Antibody variants against Arabidopsis non-specific lipid transfer protein GPI-anchored 29

The target is non-specific lipid transfer protein GPI-anchored 29 from Arabidopsis thaliana.

Target sequence: ASDCDTLVITLFPCLPFISIGGTADTPTASCCSSLKNILDTKPICLCEGLKKAPLGIKLNVTKSATLPVACKLNAPPVSACDSLPPASPPTANGQAPVWGSGWAPAPSPS

Starting Fv, numbered sequentially along each chain: VH: EVTLKESGPALVKPTQTLTLTCTFSGFSLSVYFVAVGWIRQPPGKALEWLANIDYSGIKYYNPSLKNRLTISKDTSKNQVVLTMTNMDPVDTATYYCARLYYRVADVWGQGTMVTVSS VL: DIQMTQSPSSLSASVGDRVTITCLASEDIKMALAWYQQKPGKAPKLLIYAAIFLNSGVPSRFSGSGSGTDYTLTISSLQPEDFATYYCQQVFTGSTTFGGGTKVEIK

The predicted pose of the binder on its target:
Amino acid sequence: ASDCDTLVITLFPCLPFISIGGTADTPTASCCSSLKNILDTKPICLCEGLKKAPLGIKLNVTKSATLPVACKLNAPPVSACDSLPPASPPTANGQAPVWGSGWAPAPSPS
Amino acid sequence: EVTLKESGPALVKPTQTLTLTCTFSGFSLSVYFVAVGWIRQPPGKALEWLANIDYSGIKYYNPSLKNRLTISKDTSKNQVVLTMTNMDPVDTATYYCARLYYRVADVWGQGTMVTVSS
Amino acid sequence: DIQMTQSPSSLSASVGDRVTITCLASEDIKMALAWYQQKPGKAPKLLIYAAIFLNSGVPSRFSGSGSGTDYTLTISSLQPEDFATYYCQQVFTGSTTFGGGTKVEIK
């Protein structure tokens, strides 16, 4: 959990593509390399980052869901988030948009 | 409605240890990506970051000062405490605490002036 | 440690002028940059986070741009209340770093 802050911050270059009102039609190379690094090293951090949008930035659900495909990456199923030990309980009722919400519930029976 | 307030001595003698308390309200330090940080500013000079403590209890210290700094939190009291040892007149500054969200200081306390002199 | 070089250290400008302030990071900080405004005797206020997003309540004449190592704060038409000192801060590492500040004074 502790390393997730640093990894999630490296995704800031993705915000012009995935944020509501963002001006980019495609993600940058910097965005995609950071996403690949998180997926290769600690994909649970995407789960932690989805619980609360950064600084109140609203994410475009469609662009967020397509980000791995736009970066030509294979994203793990969201069910991988459920198979990990629980993080500290959230104290606020703020829910971040779910990464790849269109792909999240279908892939895994676990 | 997020507020933070710094408290501690206005005057410290050289070599003494400074203890500052940040009392906050309107947010929880148990929320993901939230932290409290300390920043100081000598009169007429730039802002200097000192230390952070985050929601999970992870601490970061300014490397040039880390042997002198200790940060801790008491979530039951909504307080964060900074201790700085071996104070020197060059440490005379306004000391701020701030709410950090994704490491960005989005709410600041009013600051407390600490003068170090014999 | 990531060094932040902010320029200029001061400038004089008139109301209505377009003002630009730059920050250069010693290495790629991936847009993990904030801009603050500070008036004399007051705590700083957050203007811009993630290099390009305006904080709530900040007038639209303020904008941020940049990526990698090069970042800019622009005030498109300077107003009397904008005479202040401005700071950038990298937040890419846990050991965050402020720039040296830019004092914007009335001409």

All structures and outcomes here are computed from models of the binding interface, not measured.

1. Q: VH Val31 touches target Lys52, VL Phe53 lies against target Leu15, Ser19 and Ile57, and VL Phe92 meets target Thr10. What follows from VH V31T with VL F53Y/F92V?
A: Predicted binding is about the same, so the starting design remains the running best. VH Thr31 has no stable partner, VL Tyr53 keeps target Leu15 and Ile57, and VL Val92 only grazes the surface. VH Tyr32 takes up target Lys52, which may offset the losses.

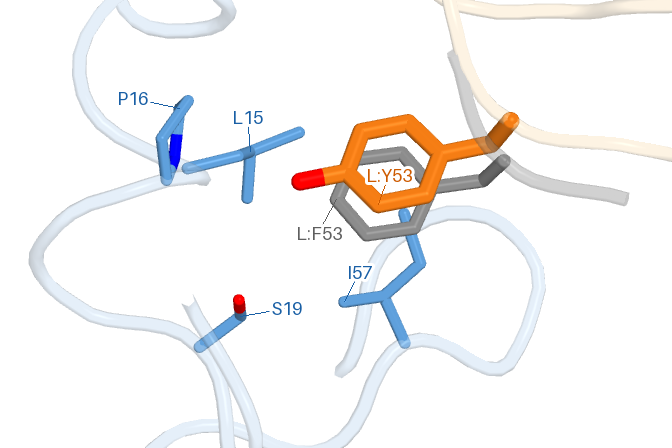
VL F53Y beside target Leu15, Pro16, Ser19 and Ile57, with the old side chain gray, the new one orange and target residues blue. Each close-up shows one of several predicted models, with close polar atoms joined by dashes; the discussion ignores those that don't recur across predictions.

2. Q: VH Tyr32 rests against target Glu48 and Ala87. How does VH Y32L fare together with VL F53Y?
A: The design is predicted to bind far worse and is dropped. VH Leu32 touches target Glu48 and Lys51, while VL Tyr53 adds hydrogen bonds to target Ser19 and the Leu15 backbone. VL Lys30 and Met31 lose target Thr10 and Phe12, respectively. These modest changes do not explain so large a decline, and neither replacement can be blamed alone.

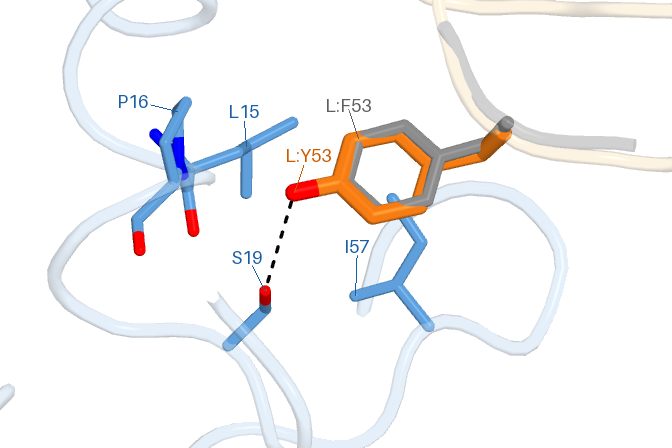
VL F53Y with target Leu15, Pro16, Ser19 and Ile57.

3. Q: VH Asp54, in CDR-H2, sits close to target Asp5. What does VH D54N do?
A: It is predicted to improve binding and becomes the running best. VH Asn54 hydrogen-bonds to target Asp3, although the bond from VH Tyr55 to target Asp5 is lost. The likely reason is electrostatic: a neutral amide of similar size removes the repulsion between two carboxylates and can donate hydrogen bonds to this acidic patch.

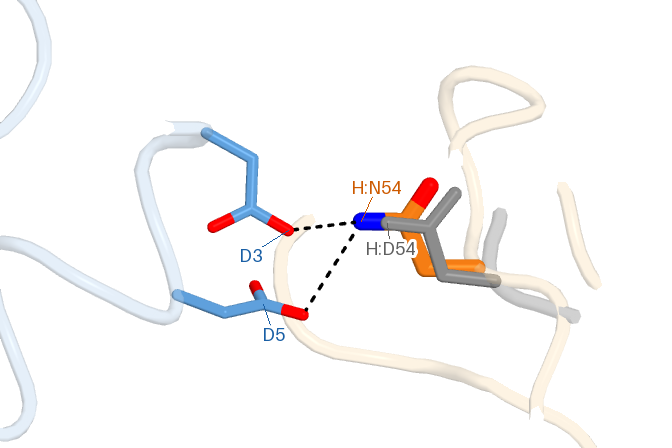
VH D54N with target Asp3 and Asp5.

4. Q: VH Val31 now just brushes target Lys52, VL Phe53 still meets target Leu15, Ser19 and Ile57, and VL Gly94 in CDR-L3 has no regular partner. What about VH V31T with VL F53Y/G94S?
A: By the model, this design is less likely to bind, and it is set aside. VH Thr31 contacts target Lys52, VL Tyr53 hydrogen-bonds to target Ser19, and VL Ser94 remains unengaged. VH Tyr101 loses its bond to the target Lys52 backbone, which may contribute, but the contacts give no clear cause.

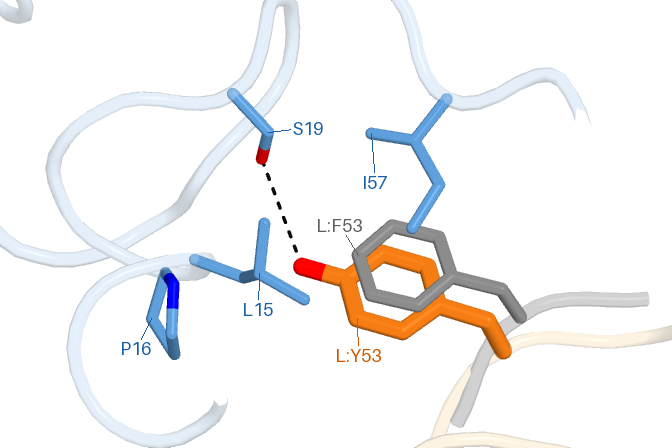
VL F53Y near target Leu15, Pro16, Ser19 and Ile57.

5. Q: VH Ile58 touches target Asp3. VL Tyr49, in the framework, lies against target Leu55 and Ile57 and hydrogen-bonds to the Leu55 backbone. What is the effect of VH I58A with VL Y49V?
A: The pair is predicted to bind better, and both replacements enter the running best. VH Ala58 scarcely reaches target Asp3, and VL Val49 keeps only target Leu55. Removing hydrophobic bulk beside an aspartate might leave its charge better solvated, but the diminished contacts do not themselves explain the gain.

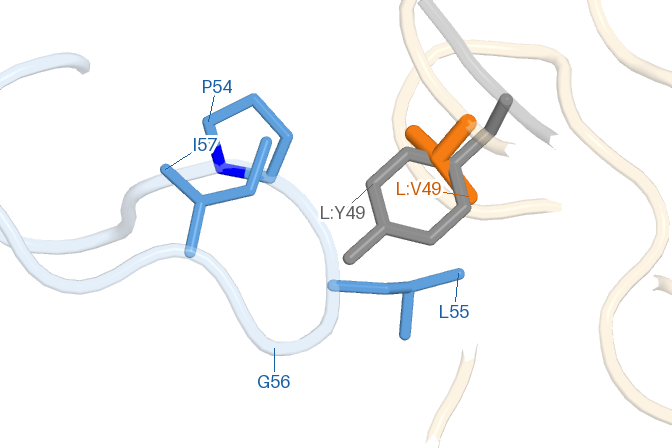
VL Y49V with target Pro54, Leu55, Gly56 and Ile57.

6. Q: VH Val31 contacts target Lys52, and VH Ser56 skims target Asp3 and Pro90. VH Tyr102, in CDR-H3, sits among target Val8, Phe12 and Lys52 to Pro54, bonding to the Lys52 backbone. How does VH V31D/S56W/Y102F compare?
A: Modelled binding hardly moves, and the running best stands. VH Asp31 makes no lasting contact, VH Trp56 reaches target Asp3 and C-terminal residues including Pro97 and Trp99, and VH Phe102 keeps much of the packing without the hydrogen bond. Added surface may balance lost polar contacts.

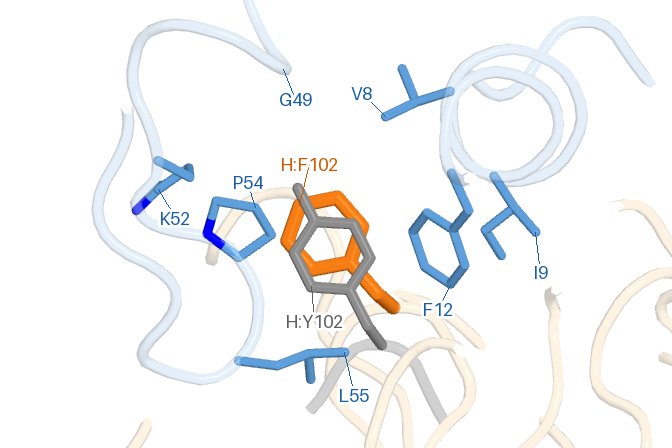
VH Y102F among target Val8, Ile9, Phe12, Lys52, Pro54 and Leu55.

7. Q: VH Arg103, in CDR-H3, runs along target Asp5 and Ile9 and hydrogen-bonds to Thr6, while VH Val31 meets target Lys52. What happens with VH V31Q/R103T?
A: The replacements are predicted to impair binding and are not kept. VH Gln31 only grazes target Lys52 and Pro89, VH Thr103 hardly reaches target Ile9, and VH Asn54 loses a bond to target Asp5. Threonine probably lacks the length and positive charge that suit arginine to this acidic helix, though the two replacements are not separated.

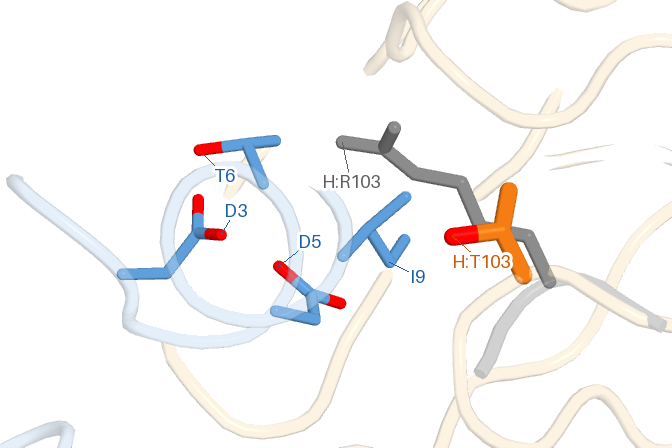
VH R103T with target Asp3, Asp5, Thr6 and Ile9.

8. Q: In CDR-H1, VH Tyr32 touches target Cys4, Glu48 and Ala87, and VH Phe33 covers target Cys4, Asp5, Val8, Glu48, Gly49 and Lys52. VH Arg103 bonds to target Thr6. What does VH Y32D/F33K/R103D give?
A: The design is far less likely to bind, by the model, and is discarded. The antibody shifts on the target. VH Asp32 and Asp103 hold no stable contacts, while VH Lys33 makes backbone-mediated hydrogen bonds with target Lys52 and Ala87. Lost aromatic packing or repulsion from the target's acidic residues could be responsible; this design alone cannot say which.

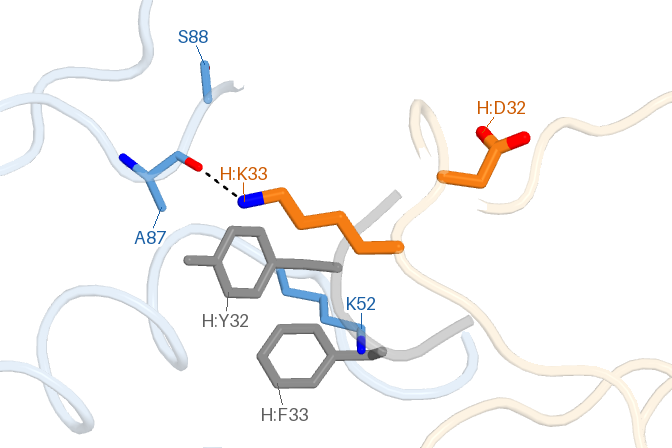
VH Y32D/F33K with target Lys52, Ala87 and Ser88, the old binder laid onto the new pose.

9. Q: What if VH Y32K alone replaces the ring that touches target Cys4, Glu48 and Ala87?
A: Binding is predicted to stay level, so VH Tyr32 is retained. VH Lys32 forms a salt bridge with target Glu48, while VH Phe33 loses target Cys4 and Gly49. The ion pair may only repay the lost packing and the cost of taking water away from two charges.

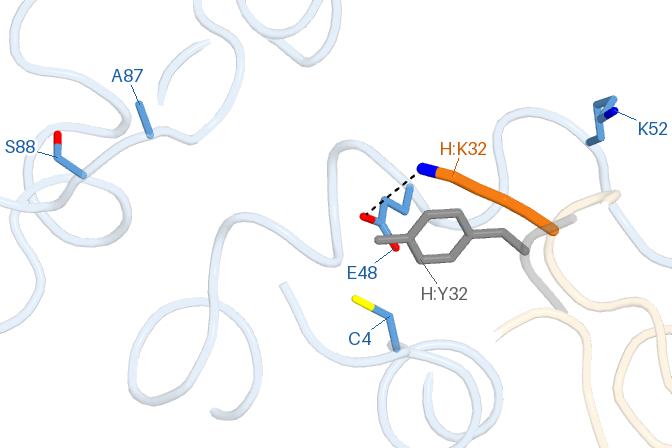
VH Y32K with target Cys4, Glu48, Lys52 and Ala87.

10. Q: VL Val49 touches only target Leu55, and VL Phe53 meets target Leu15, Ser19 and Ile57. How does VL V49Y/F53Y perform?
A: The model finds it about as likely to bind, and the running best is unchanged. VL Tyr49 regains target Ile57 and the bond to the Leu55 backbone, and VL Tyr53 bonds to target Ser19 and the Leu15 backbone. Such hydrogen bonds may be worth little more than those the same groups make with water.

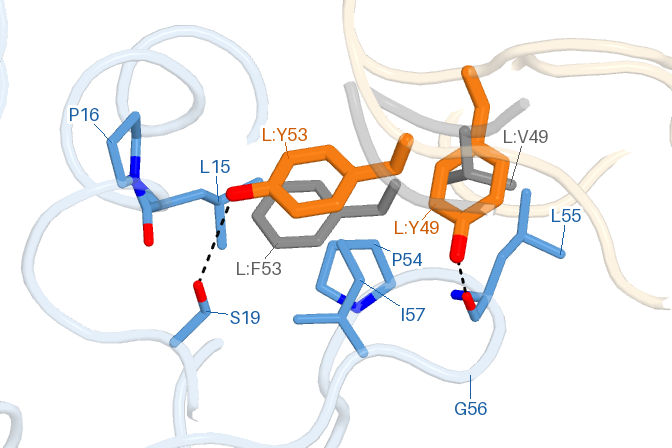
VL V49Y/F53Y with target Leu15, Ser19, Leu55 and Ile57.

11. Q: VH Tyr32 and Phe33 share the surface around target Cys4 and Glu48. What results from VH Y32D/F33K with VH Arg103 left in place?
A: Predicted binding is essentially unchanged, and the pair is not carried forward. VH Asp32 brushes target Lys52, VH Lys33 contacts it and bonds to it through the backbone, and VH Tyr55 gains a bond to target Glu48. Design 8 differs only by VH R103D, so that replacement accounts for the large loss in this background, plausibly by removing arginine's contacts and placing an acid near target Asp5.

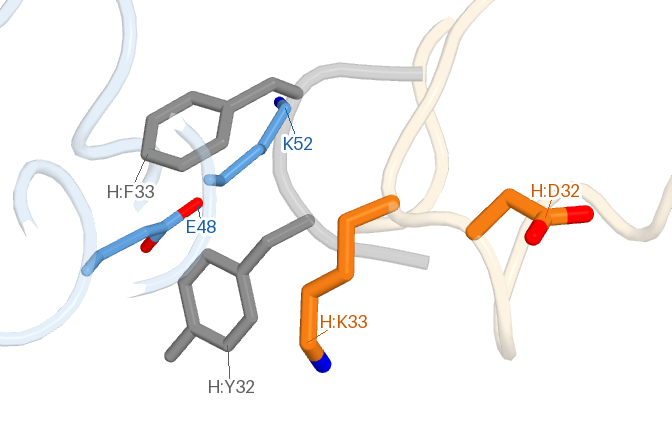
VH Y32D/F33K with target Glu48 and Lys52, the old binder laid onto the new pose.

12. Q: VH Tyr101 lies against target Pro54 and Leu55 and bonds to the backbone of Lys52 and Ala53. VH Val104 has no consistent contact, and VL Val49 touches target Leu55. What comes of VH Y101D/V104I with VL V49Y?
A: This design is predicted to bind slightly better and becomes the running best. VH Asp101 forms a salt bridge with target Lys52 and a hydrogen bond to the Leu55 backbone. VH Ile104 reaches target Phe12 and Leu55, and VL Tyr49 covers target Leu55 and Ile57. Charge pairing and fuller hydrophobic packing may both help, but their shares are unknown.

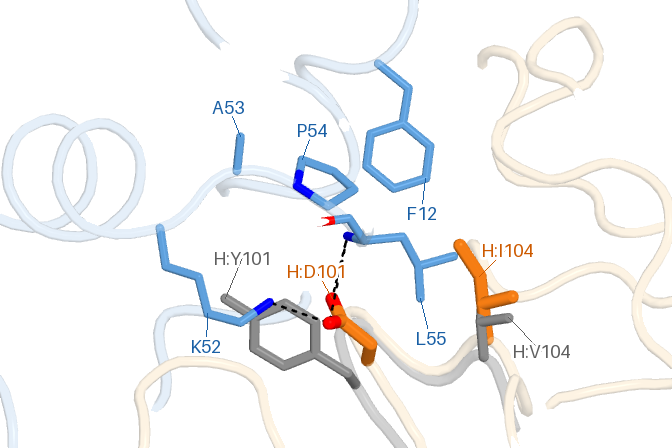
VH Y101D/V104I with target Phe12, Lys52, Ala53, Pro54 and Leu55.

13. Q: VH Phe33 spans target Cys4, Asp5, Val8, Glu48 and Gly49, VH Ser56 skims the target's first three residues, and VL Phe53 touches target Leu15 and Ile57. What about VH F33M/S56R with VL F53Y?
A: No clear change in binding is predicted, so the running best holds. VH Met33 meets target Asp5 and Ile9, VH Arg56 forms salt bridges with target Asp5 and Glu48, and VL Tyr53 keeps the same partners. The new ion pairs may be offset by losses such as the bond from VH Asn54 to target Asp3.

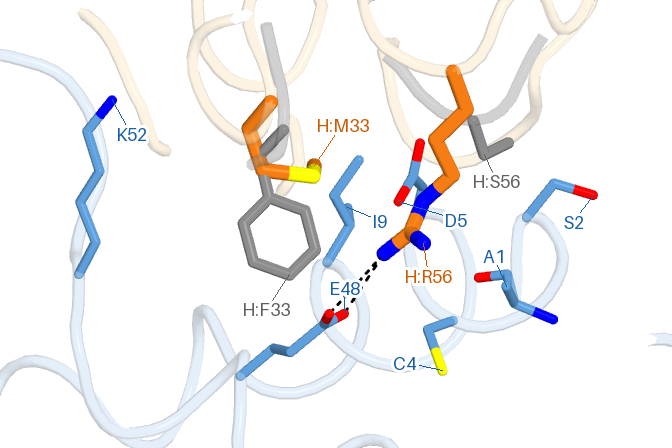
VH F33M/S56R with target Ala1, Ser2, Asp5, Ile9 and Glu48.

14. Q: VH Tyr32 now touches target Glu48 and Lys51, with VH Phe33 and Ser56 placed as just described. How does VH Y32D/F33K/S56R fare?
A: It is predicted to bind about equally well and is not adopted. VH Lys33 contacts target Lys52, VH Asp32 grazes it, and VH Arg56 pairs with target Glu48 and bonds to Ser2. VH Asn54 loses its bonds to target Asp3 and Asp5, so one set of polar contacts seems to be traded for another.

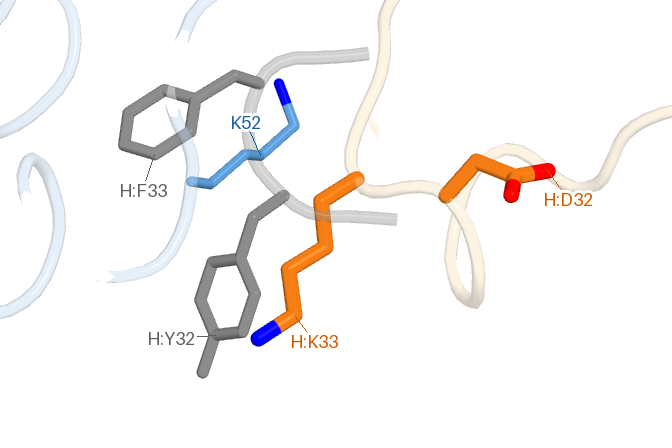
VH Y32D/F33K with target Lys52, the old binder laid onto the new pose.

15. Q: VH Tyr32 and Phe33 both touch target Glu48. VH Tyr102 nestles among target Val8, Ile9, Phe12 and Lys52 to Pro54, bonding to the Lys52 backbone. What does VH Y32L/F33M/Y102F do?
A: Computed binding is comparable, leaving the running best in place. VH Leu32 keeps target Glu48, VH Met33 keeps target Asp5 and Val8, and VH Phe102 retains its packing partners but not the hydrogen bond. As in design 6, the ring at VH 102 appears to serve without its hydroxyl.

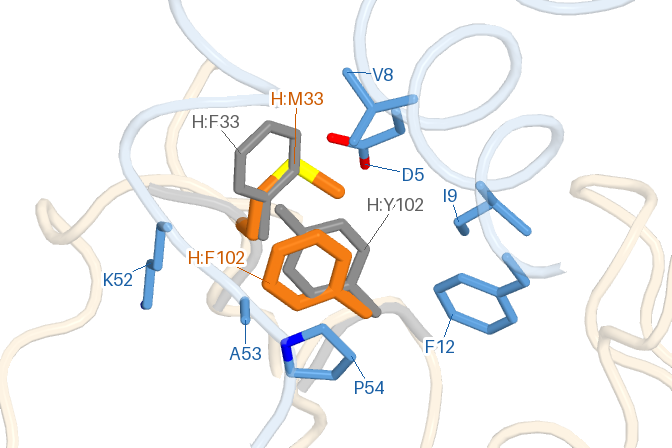
VH F33M/Y102F with target Asp5, Val8, Ile9, Phe12, Lys52 and Pro54.

16. Q: VL Tyr49 lies over target Leu55 and Ile57. What is the effect of VL Y49M alone?
A: The prediction is neutral for binding, and tyrosine stays. VL Met49 holds target Leu55 but gives up Ile57. Tyrosine, valine and methionine all reach target Leu55, which suggests that a modest hydrophobic contact suffices here.

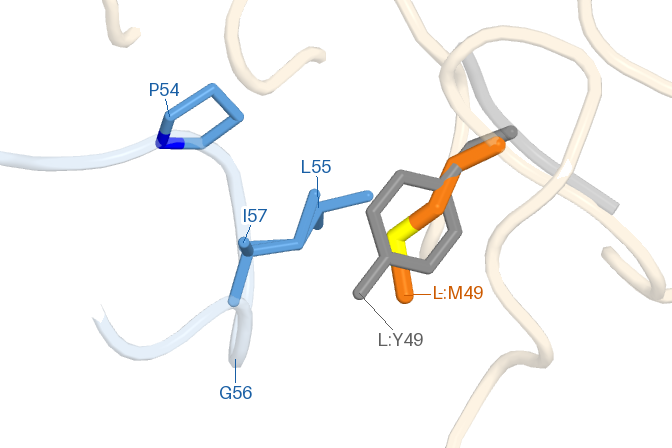
VL Y49M with target Pro54, Leu55, Gly56 and Ile57.

17. Q: VH Phe33 bridges two target helices, touching Cys4, Asp5 and Val8 on one and Glu48 and Gly49 on the other. What does VH F33M do by itself?
A: It is predicted neither to improve nor to impair binding appreciably, and phenylalanine is kept. VH Met33 touches only target Asp5 and Ile9, while VH Tyr32 picks up target Gly49, Lys52 and Ala87. The loop appears able to redistribute its contacts.

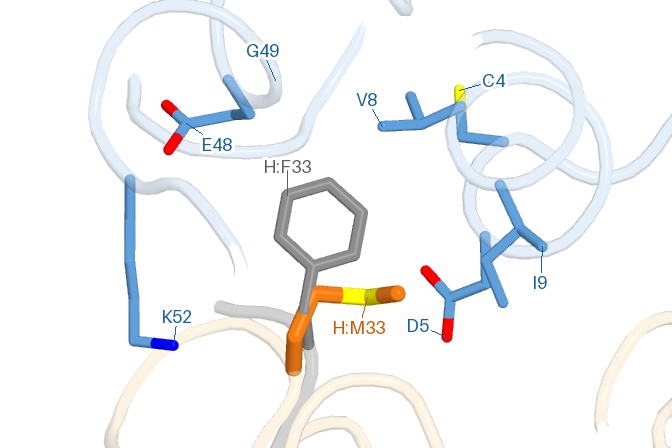
VH F33M with target Cys4, Asp5, Val8, Ile9, Glu48 and Gly49.

The overall best is design 12, which carries VH D54N/I58A/Y101D/V104I, with VL back at its starting sequence. It is predicted to bind far better than the start, and its interface is modelled with confidence.

Its sequence: VH: EVTLKESGPALVKPTQTLTLTCTFSGFSLSVYFVAVGWIRQPPGKALEWLANINYSGAKYYNPSLKNRLTISKDTSKNQVVLTMTNMDPVDTATYYCARLDYRIADVWGQGTMVTVSS VL: DIQMTQSPSSLSASVGDRVTITCLASEDIKMALAWYQQKPGKAPKLLIYAAIFLNSGVPSRFSGSGSGTDYTLTISSLQPEDFATYYCQQVFTGSTTFGGGTKVEIK

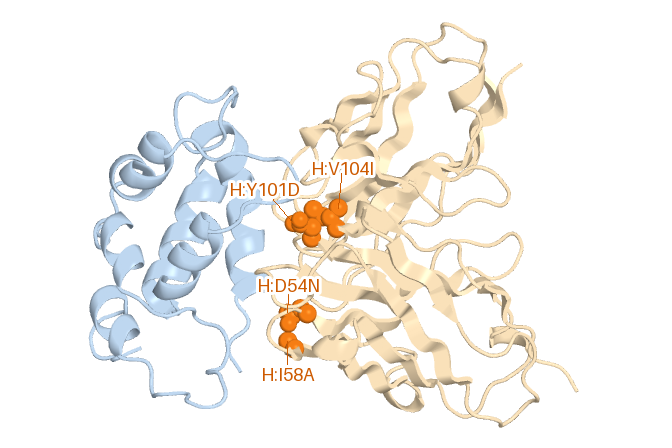
The final complex, with the target pale blue, the binder pale orange and side chains that differ from the start as orange spheres.

The predictions favor a binder whose CDR-H3 matches both the charges and the hydrophobic surface of this site. They favor arginine at VH 103 along target Thr6 and Ile9, and neutral asparagine at VH 54 facing target Asp3 and Asp5. An aromatic ring at VH 102 sits between target Val8, Phe12 and Pro54 in the best design. Aspartate at VH 101 opposite target Lys52, isoleucine at VH 104 against target Phe12 and Leu55, and alanine at VH 58 are also favored, though only as parts of combined replacements.

Hydrophobic side chains at VL 49 and 53 cover target Leu15, Leu55 and Ile57, and extra hydrogen bonds there bring no predicted gain. VH 32 and 33 often tolerate quite different side chains, and designs adding salt bridges from VH 32 or 56 come out level. The predictions argue against an acid at VH 54 or 103 and probably against a short side chain at VH 103. They also disfavor VH Y32L with VL F53Y, and VH V31T with VL F53Y/G94S, for reasons the contacts leave unclear.